Reshaping a nanobody against the enamine deaminase RidA

The target is RidA from a Nitrospinota bacterium: MLDSHSDIVRRVGPLRPLSDPPPLAGGFAFNESILGGIGVPKEQIVPETVKPVAAYSTGFKVSGGSLIMLAGMVSADTEGNTVGEGDIGAQTQKVFDNIRETLEAAGAGLKDIIRLTVYLTDRADFPGHMKVRSGLLTEPYPASTLLIISGLARPEWLVEIDTVAFIED

The starting design is a 118-residue nanobody: QVQLVESGGGLVQPGGSLRLSCVASGFTFSKYSMNWFRQAPGKEREFVAGVFPTGGITYYADSVKGRFTVSRDDAKNTVYLQMNSLKPEDTGVYYCKRGGGGPEYSLWGQGTQVTVSS

All structures and binding changes here are computed, not measured in the lab. Residues are numbered sequentially along each chain, not by an antibody scheme.

The nanobody's CDR1 lies along the target's loop from Glu85 to Asp87. CDR2 and the framework residues Phe37 and Phe47 cover a helical surface that includes the target's Gly89, Ala124, Pro127, Gly128, Lys131 and Val132, while CDR3 reaches its Asp122, Asp125 and Ser150. Each trial makes one mutation in the nanobody and is compared with the parent sequence, the best design up to that point.

1. Does Gly100Asn, in CDR3, make the nanobody stick better? No, predicted binding is far worse. The backbone of Gly100 hydrogen-bonds to the target's Asp125, but with asparagine no reliable binding arrangement emerges. Glycine may allow a close approach or a backbone bend that a side chain obstructs.

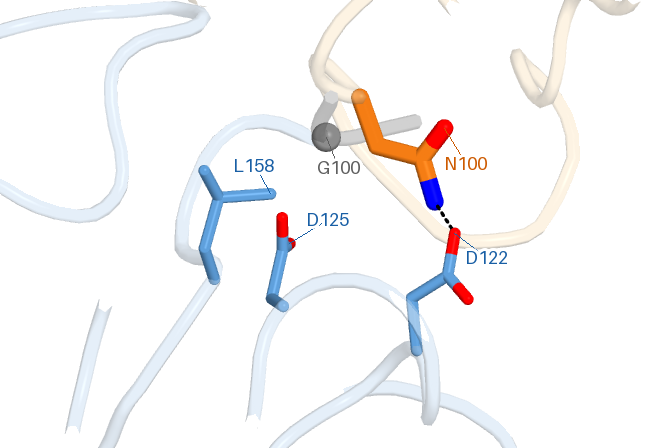
Gly100Asn near the target's Asp122, Asp125 and Leu158, with the old residue gray, the new one orange and target residues blue. Here and below, any dashes link polar atoms that lie close in one sampled model; the description keeps to bonds found in a majority of the models.

2. Is Ser33Glu, in CDR1, beneficial, detrimental or neutral? It is predicted to be strongly detrimental. Ser33 makes a backbone-to-backbone hydrogen bond with the target's Gly86, whereas the variant has no dependable placement. Glutamate probably brings too much length and negative charge near the target's Asp87.

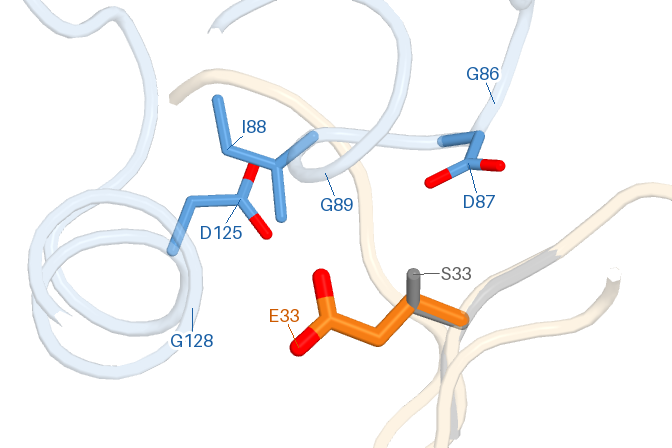
Ser33Glu laid onto the parent's pose, near the target's Gly86 to Gly89, Asp125 and Gly128.

3. What does Gly100Met mean for binding? Much weaker binding is expected. The backbone bond to the target's Asp125 gives way to an uncertain complex. Since a hydrophobic side chain fares like a polar one, space or backbone shape seems to matter more than polarity.

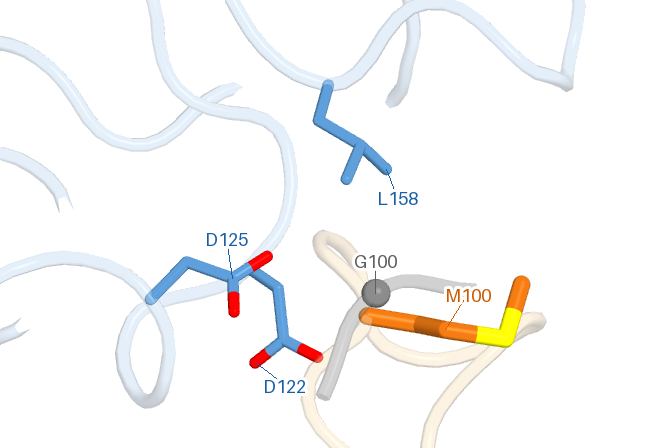
Gly100Met laid onto the parent's pose, near the target's Asp122, Asp125 and Leu158.

4. Does Tyr32Ser, in CDR1, raise, lower or preserve binding? It lowers predicted binding sharply. Tyr32 rests against the target's Gly86, and with serine the nanobody finds no convincing fit. Glycine leaves its backbone exposed, a surface that a broad ring can probably cover and a short side chain cannot.

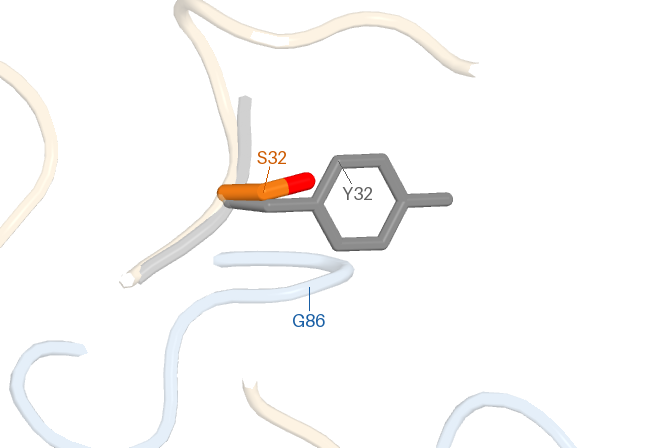
Tyr32Ser laid onto the parent's pose, beside the target's Gly86.

5. Does Gly99Asp, in CDR3, tighten the grip? No, the modelled grip is far weaker. Gly99 only grazes the target's Gly86 and Asp125, yet the variant cannot be placed with confidence. The added carboxylate may be crowded, or repelled by the target's Asp122 and Asp125.

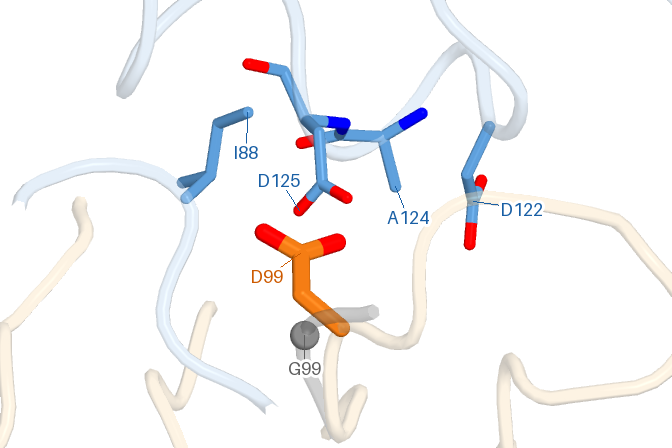
Gly99Asp laid onto the parent's pose, near the target's Ile88, Asp122, Ala124 and Asp125.

6. Is Phe52Leu, in CDR2, helpful, harmful or neutral? It is predicted to be harmful. Phe52 spans the target's Gly89, Gly128, Lys131 and Val132, while leucine keeps only Gly89. The nanobody's Ile57 gains contact with Lys131, but its Pro103 leaves Ser150. Leucine is hydrophobic too, yet apparently too small to cover this helical patch.

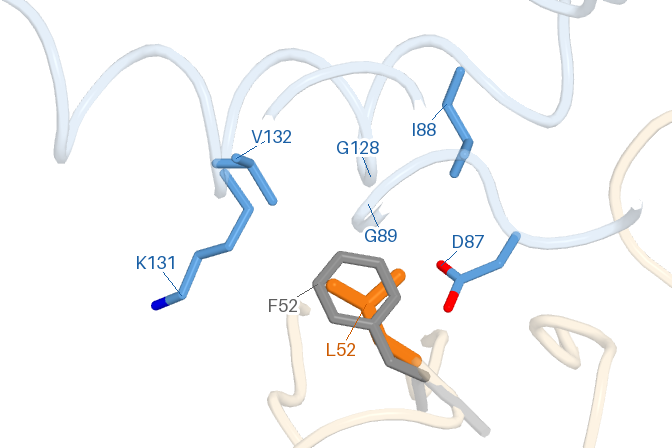
Phe52Leu among the target's Asp87 to Gly89, Gly128, Lys131 and Val132.

7. How does Ile57Trp, in CDR2, affect binding? Computed binding is greatly reduced. Ile57 just brushes the target's Lys131, and with tryptophan the complex is poorly defined. So light a contact does not explain the loss, though the large ring might disturb its neighbours.

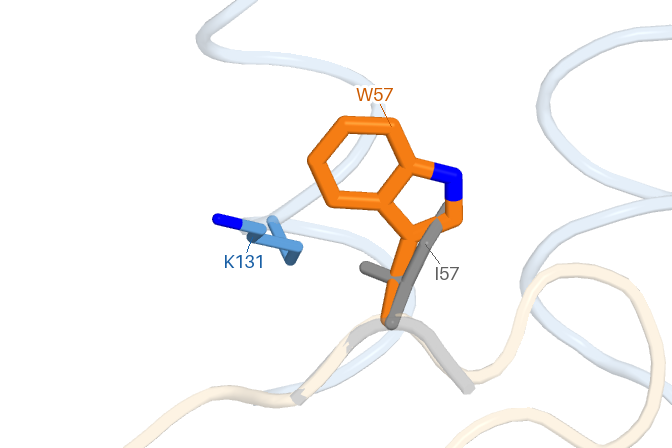
Ile57Trp laid onto the parent's pose, beside the target's Lys131.

8. Consider Lys31Ser, in CDR1: does binding rise, fall or hold? It falls steeply in the prediction. Lys31 forms a salt bridge with the target's Glu85, and the variant settles into no clear position. Serine has neither the charge nor the reach for that pairing, which likely helps anchor the loop.

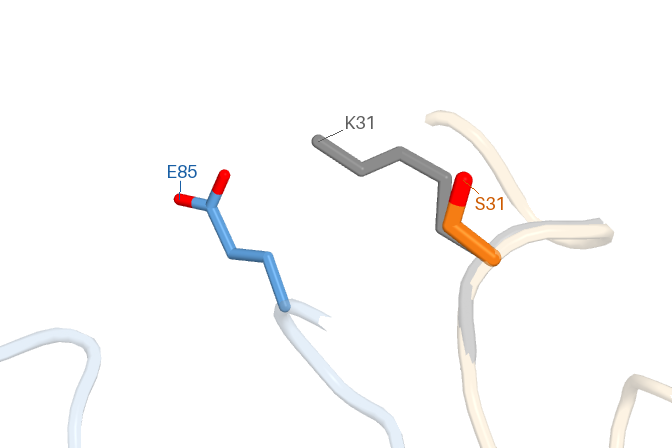
Lys31Ser laid onto the parent's pose, beside the target's Glu85.

9. Does Gly55Asp, in CDR2, make the nanobody stick better? Yes, predicted binding improves, and the variant becomes the parent sequence. Neither glycine nor aspartate touches the target steadily here, although the nanobody's Tyr105 now meets the target's Pro155. The local contacts do not explain the gain; an effect on loop shape is possible.

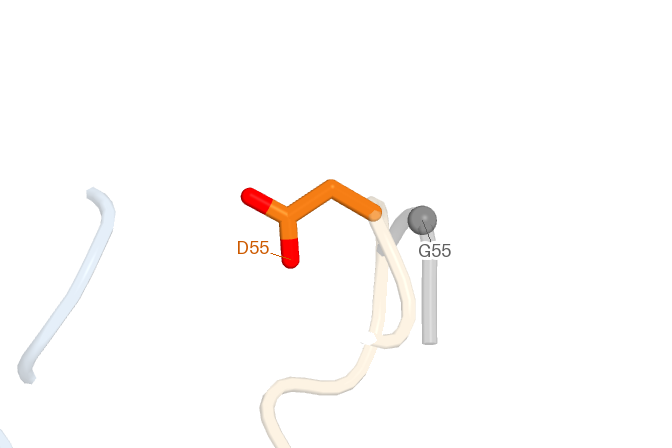
Gly55Asp, with no target residue close enough to be drawn.

10. Is Ser33Ile beneficial, detrimental or neutral? The prediction is strongly detrimental. The parent's backbone bond to the target's Gly86 gives way to an unresolved interface. Isoleucine is uncharged, so charge cannot be the only difficulty at this position; its bulk or its lack of a hydroxyl may be responsible.

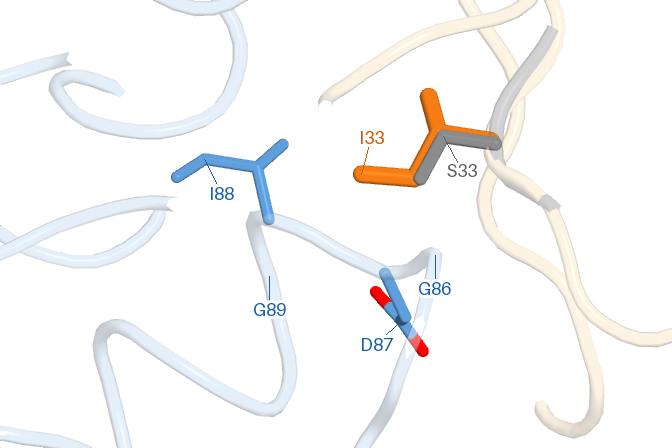
Ser33Ile laid onto the parent's pose, near the target's Gly86 to Gly89.

11. What follows from Tyr32Asn? Predicted binding is much reduced. With the ring gone from the target's Gly86, the nanobody again lacks a reliable placement. Asparagine is larger than serine, but its amide seems no substitute for an aromatic face.

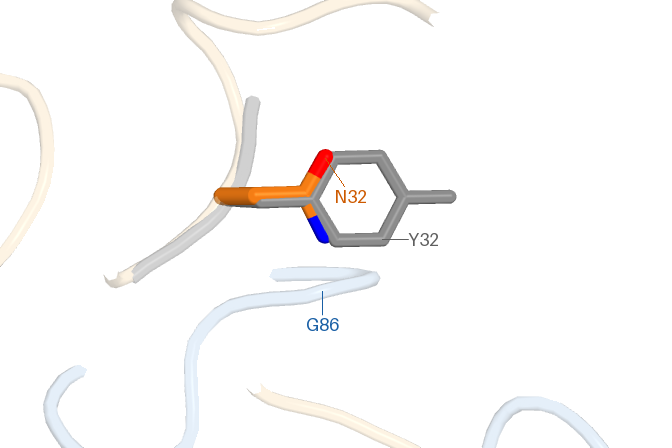
Tyr32Asn laid onto the parent's pose, beside the target's Gly86.

12. Does Ser33Glu, now alongside Asp55, raise, lower or preserve binding? It lowers modelled binding severely. Serine supports the backbone bond to the target's Gly86, while glutamate once more yields no trustworthy complex. The change in CDR2 does not appear to ease the mismatch.

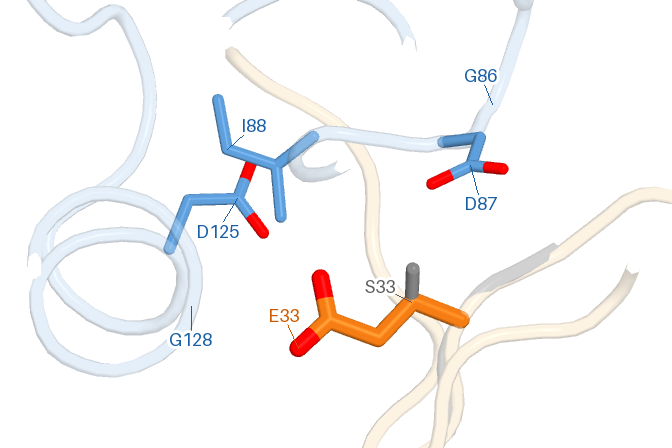
Ser33Glu laid onto the Asp55 parent's pose, near the target's Gly86 to Ile88, Asp125 and Gly128.

13. Does Ser33Thr give a firmer hold? Yes, the predicted hold is firmer, and Thr33 joins Asp55 in the parent sequence. Threonine keeps the backbone bond to the target's Gly86, adds hydrogen bonds to Asp87 and the backbone of Ile88, and nestles against Ile88. It is branched like isoleucine but smaller, and retains serine's hydroxyl, suggesting that this spot suits a compact hydrogen-bonding side chain.

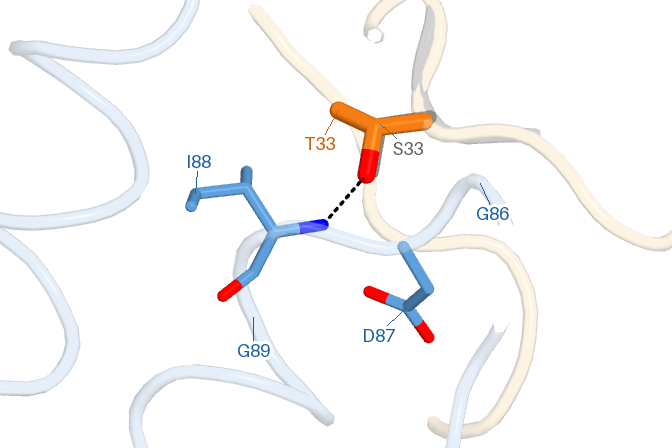
Ser33Thr beside the target's Gly86 to Gly89.

14. Is Tyr59Arg, in CDR2, helpful, harmful or neutral? It is expected to be very harmful. Tyr59 lies across the target's Pro127, Gly128 and Lys131, whereas the arginine variant has no well-defined position. It probably loses the ring's flat fit against the helix and puts positive charge near Lys131.

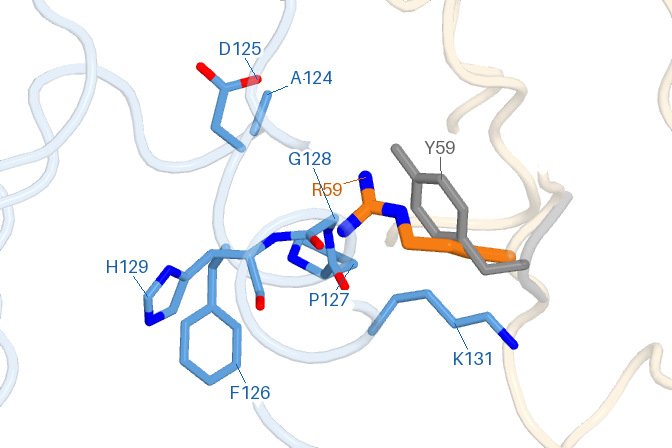
Tyr59Arg laid onto the parent's pose, near the target's Ala124 to His129 and Lys131.

15. What is the consequence of Pro53Gly, in CDR2? Predicted binding is enhanced, and Gly53 is carried into the parent sequence. Proline leans on the target's Asp87, while glycine hydrogen-bonds to it through the backbone, as the nanobody's Thr54 now does too. Phe52 also reaches the target's Ile88. In exchange, the nanobody's Gly102 loses a backbone bond with Thr121, and its Tyr105 leaves Pro155. Removing the proline ring frees a backbone NH and probably lets the loop close around the aspartate.

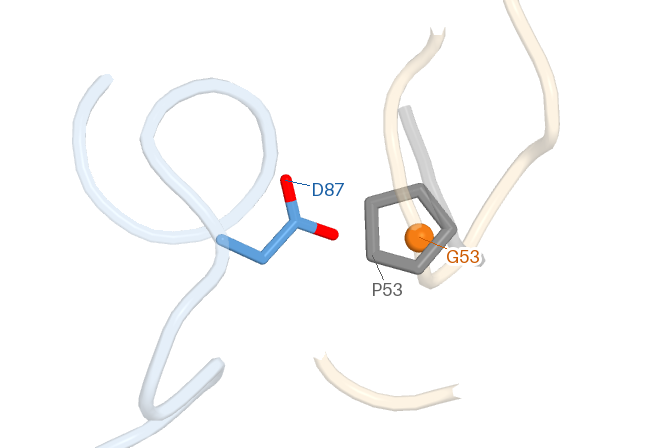
Pro53Gly beside the target's Asp87.

16. Consider Tyr32Glu: does binding rise, fall or hold? Computed binding falls a long way. The ring's contact with the target's Gly86 is gone, and no credible arrangement replaces it. As with serine and asparagine, the missing ring is the likely cause, perhaps compounded here by repulsion from the target's Glu85.

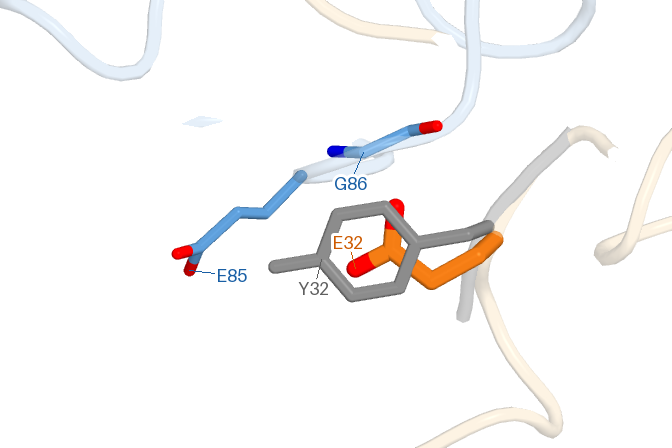
Tyr32Glu laid onto the parent's pose, near the target's Glu85 and Gly86.

17. Does Gly100Glu make the nanobody stick better? No, it is predicted to bind far worse. Glycine bonds through its backbone to the target's Asp125, but the variant cannot be positioned reliably. Nearby aspartates may repel glutamate, though the results with asparagine and methionine point more broadly to a need for glycine.

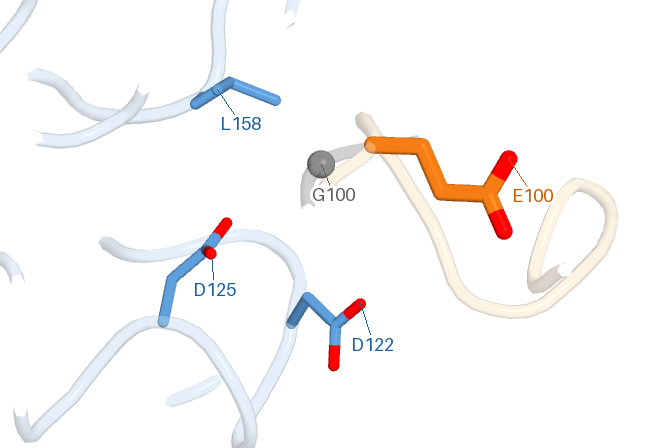
Gly100Glu laid onto the parent's pose, near the target's Asp122, Asp125 and Leu158.

The best design combines Ser33Thr, Pro53Gly and Gly55Asp. It is predicted to bind far better than the starting design, with a confidently modelled interface: QVQLVESGGGLVQPGGSLRLSCVASGFTFSKYTMNWFRQAPGKEREFVAGVFGTDGITYYADSVKGRFTVSRDDAKNTVYLQMNSLKPEDTGVYYCKRGGGGPEYSLWGQGTQVTVSS

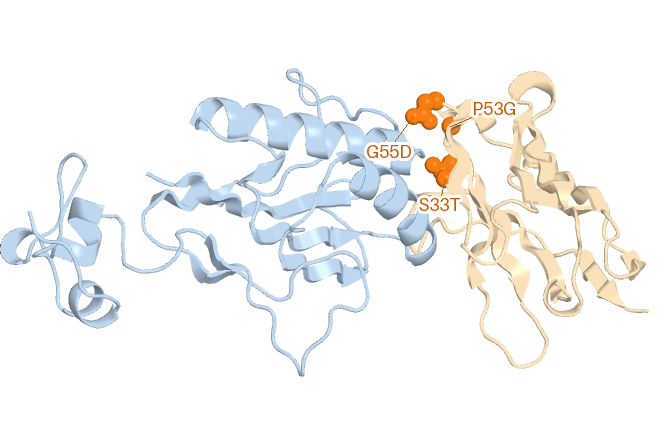
The final complex, with the target pale blue, the nanobody pale orange and the side chains that differ from the start as orange spheres.

What, then, does this target want? Along its loop from Glu85 into Ile88, the predictions favor a positive Lys31 opposite Glu85, an aromatic Tyr32 over Gly86, and a small, hydroxyl-bearing Thr33. They favor Gly53, whose backbone joins Thr54 in hydrogen-bonding to Asp87, and also Asp55, for reasons the contacts leave unclear.

On the target's helical surface, the predictions favor the broad rings of Phe52 and Tyr59. The nanobody's Phe37 and Phe47 also cover this surface, and its Lys97 forms a salt bridge with the target's Asp122, though none of these was varied. Near the target's Asp125, the predictions favor keeping Gly99 and Gly100.

They disfavor trading the rings at binder positions 32, 52 and 59 for non-aromatic side chains, removing the charge at 31, adding much bulk at 33 or 57, giving position 100 a side chain, and placing carboxylates against the target's acidic patches.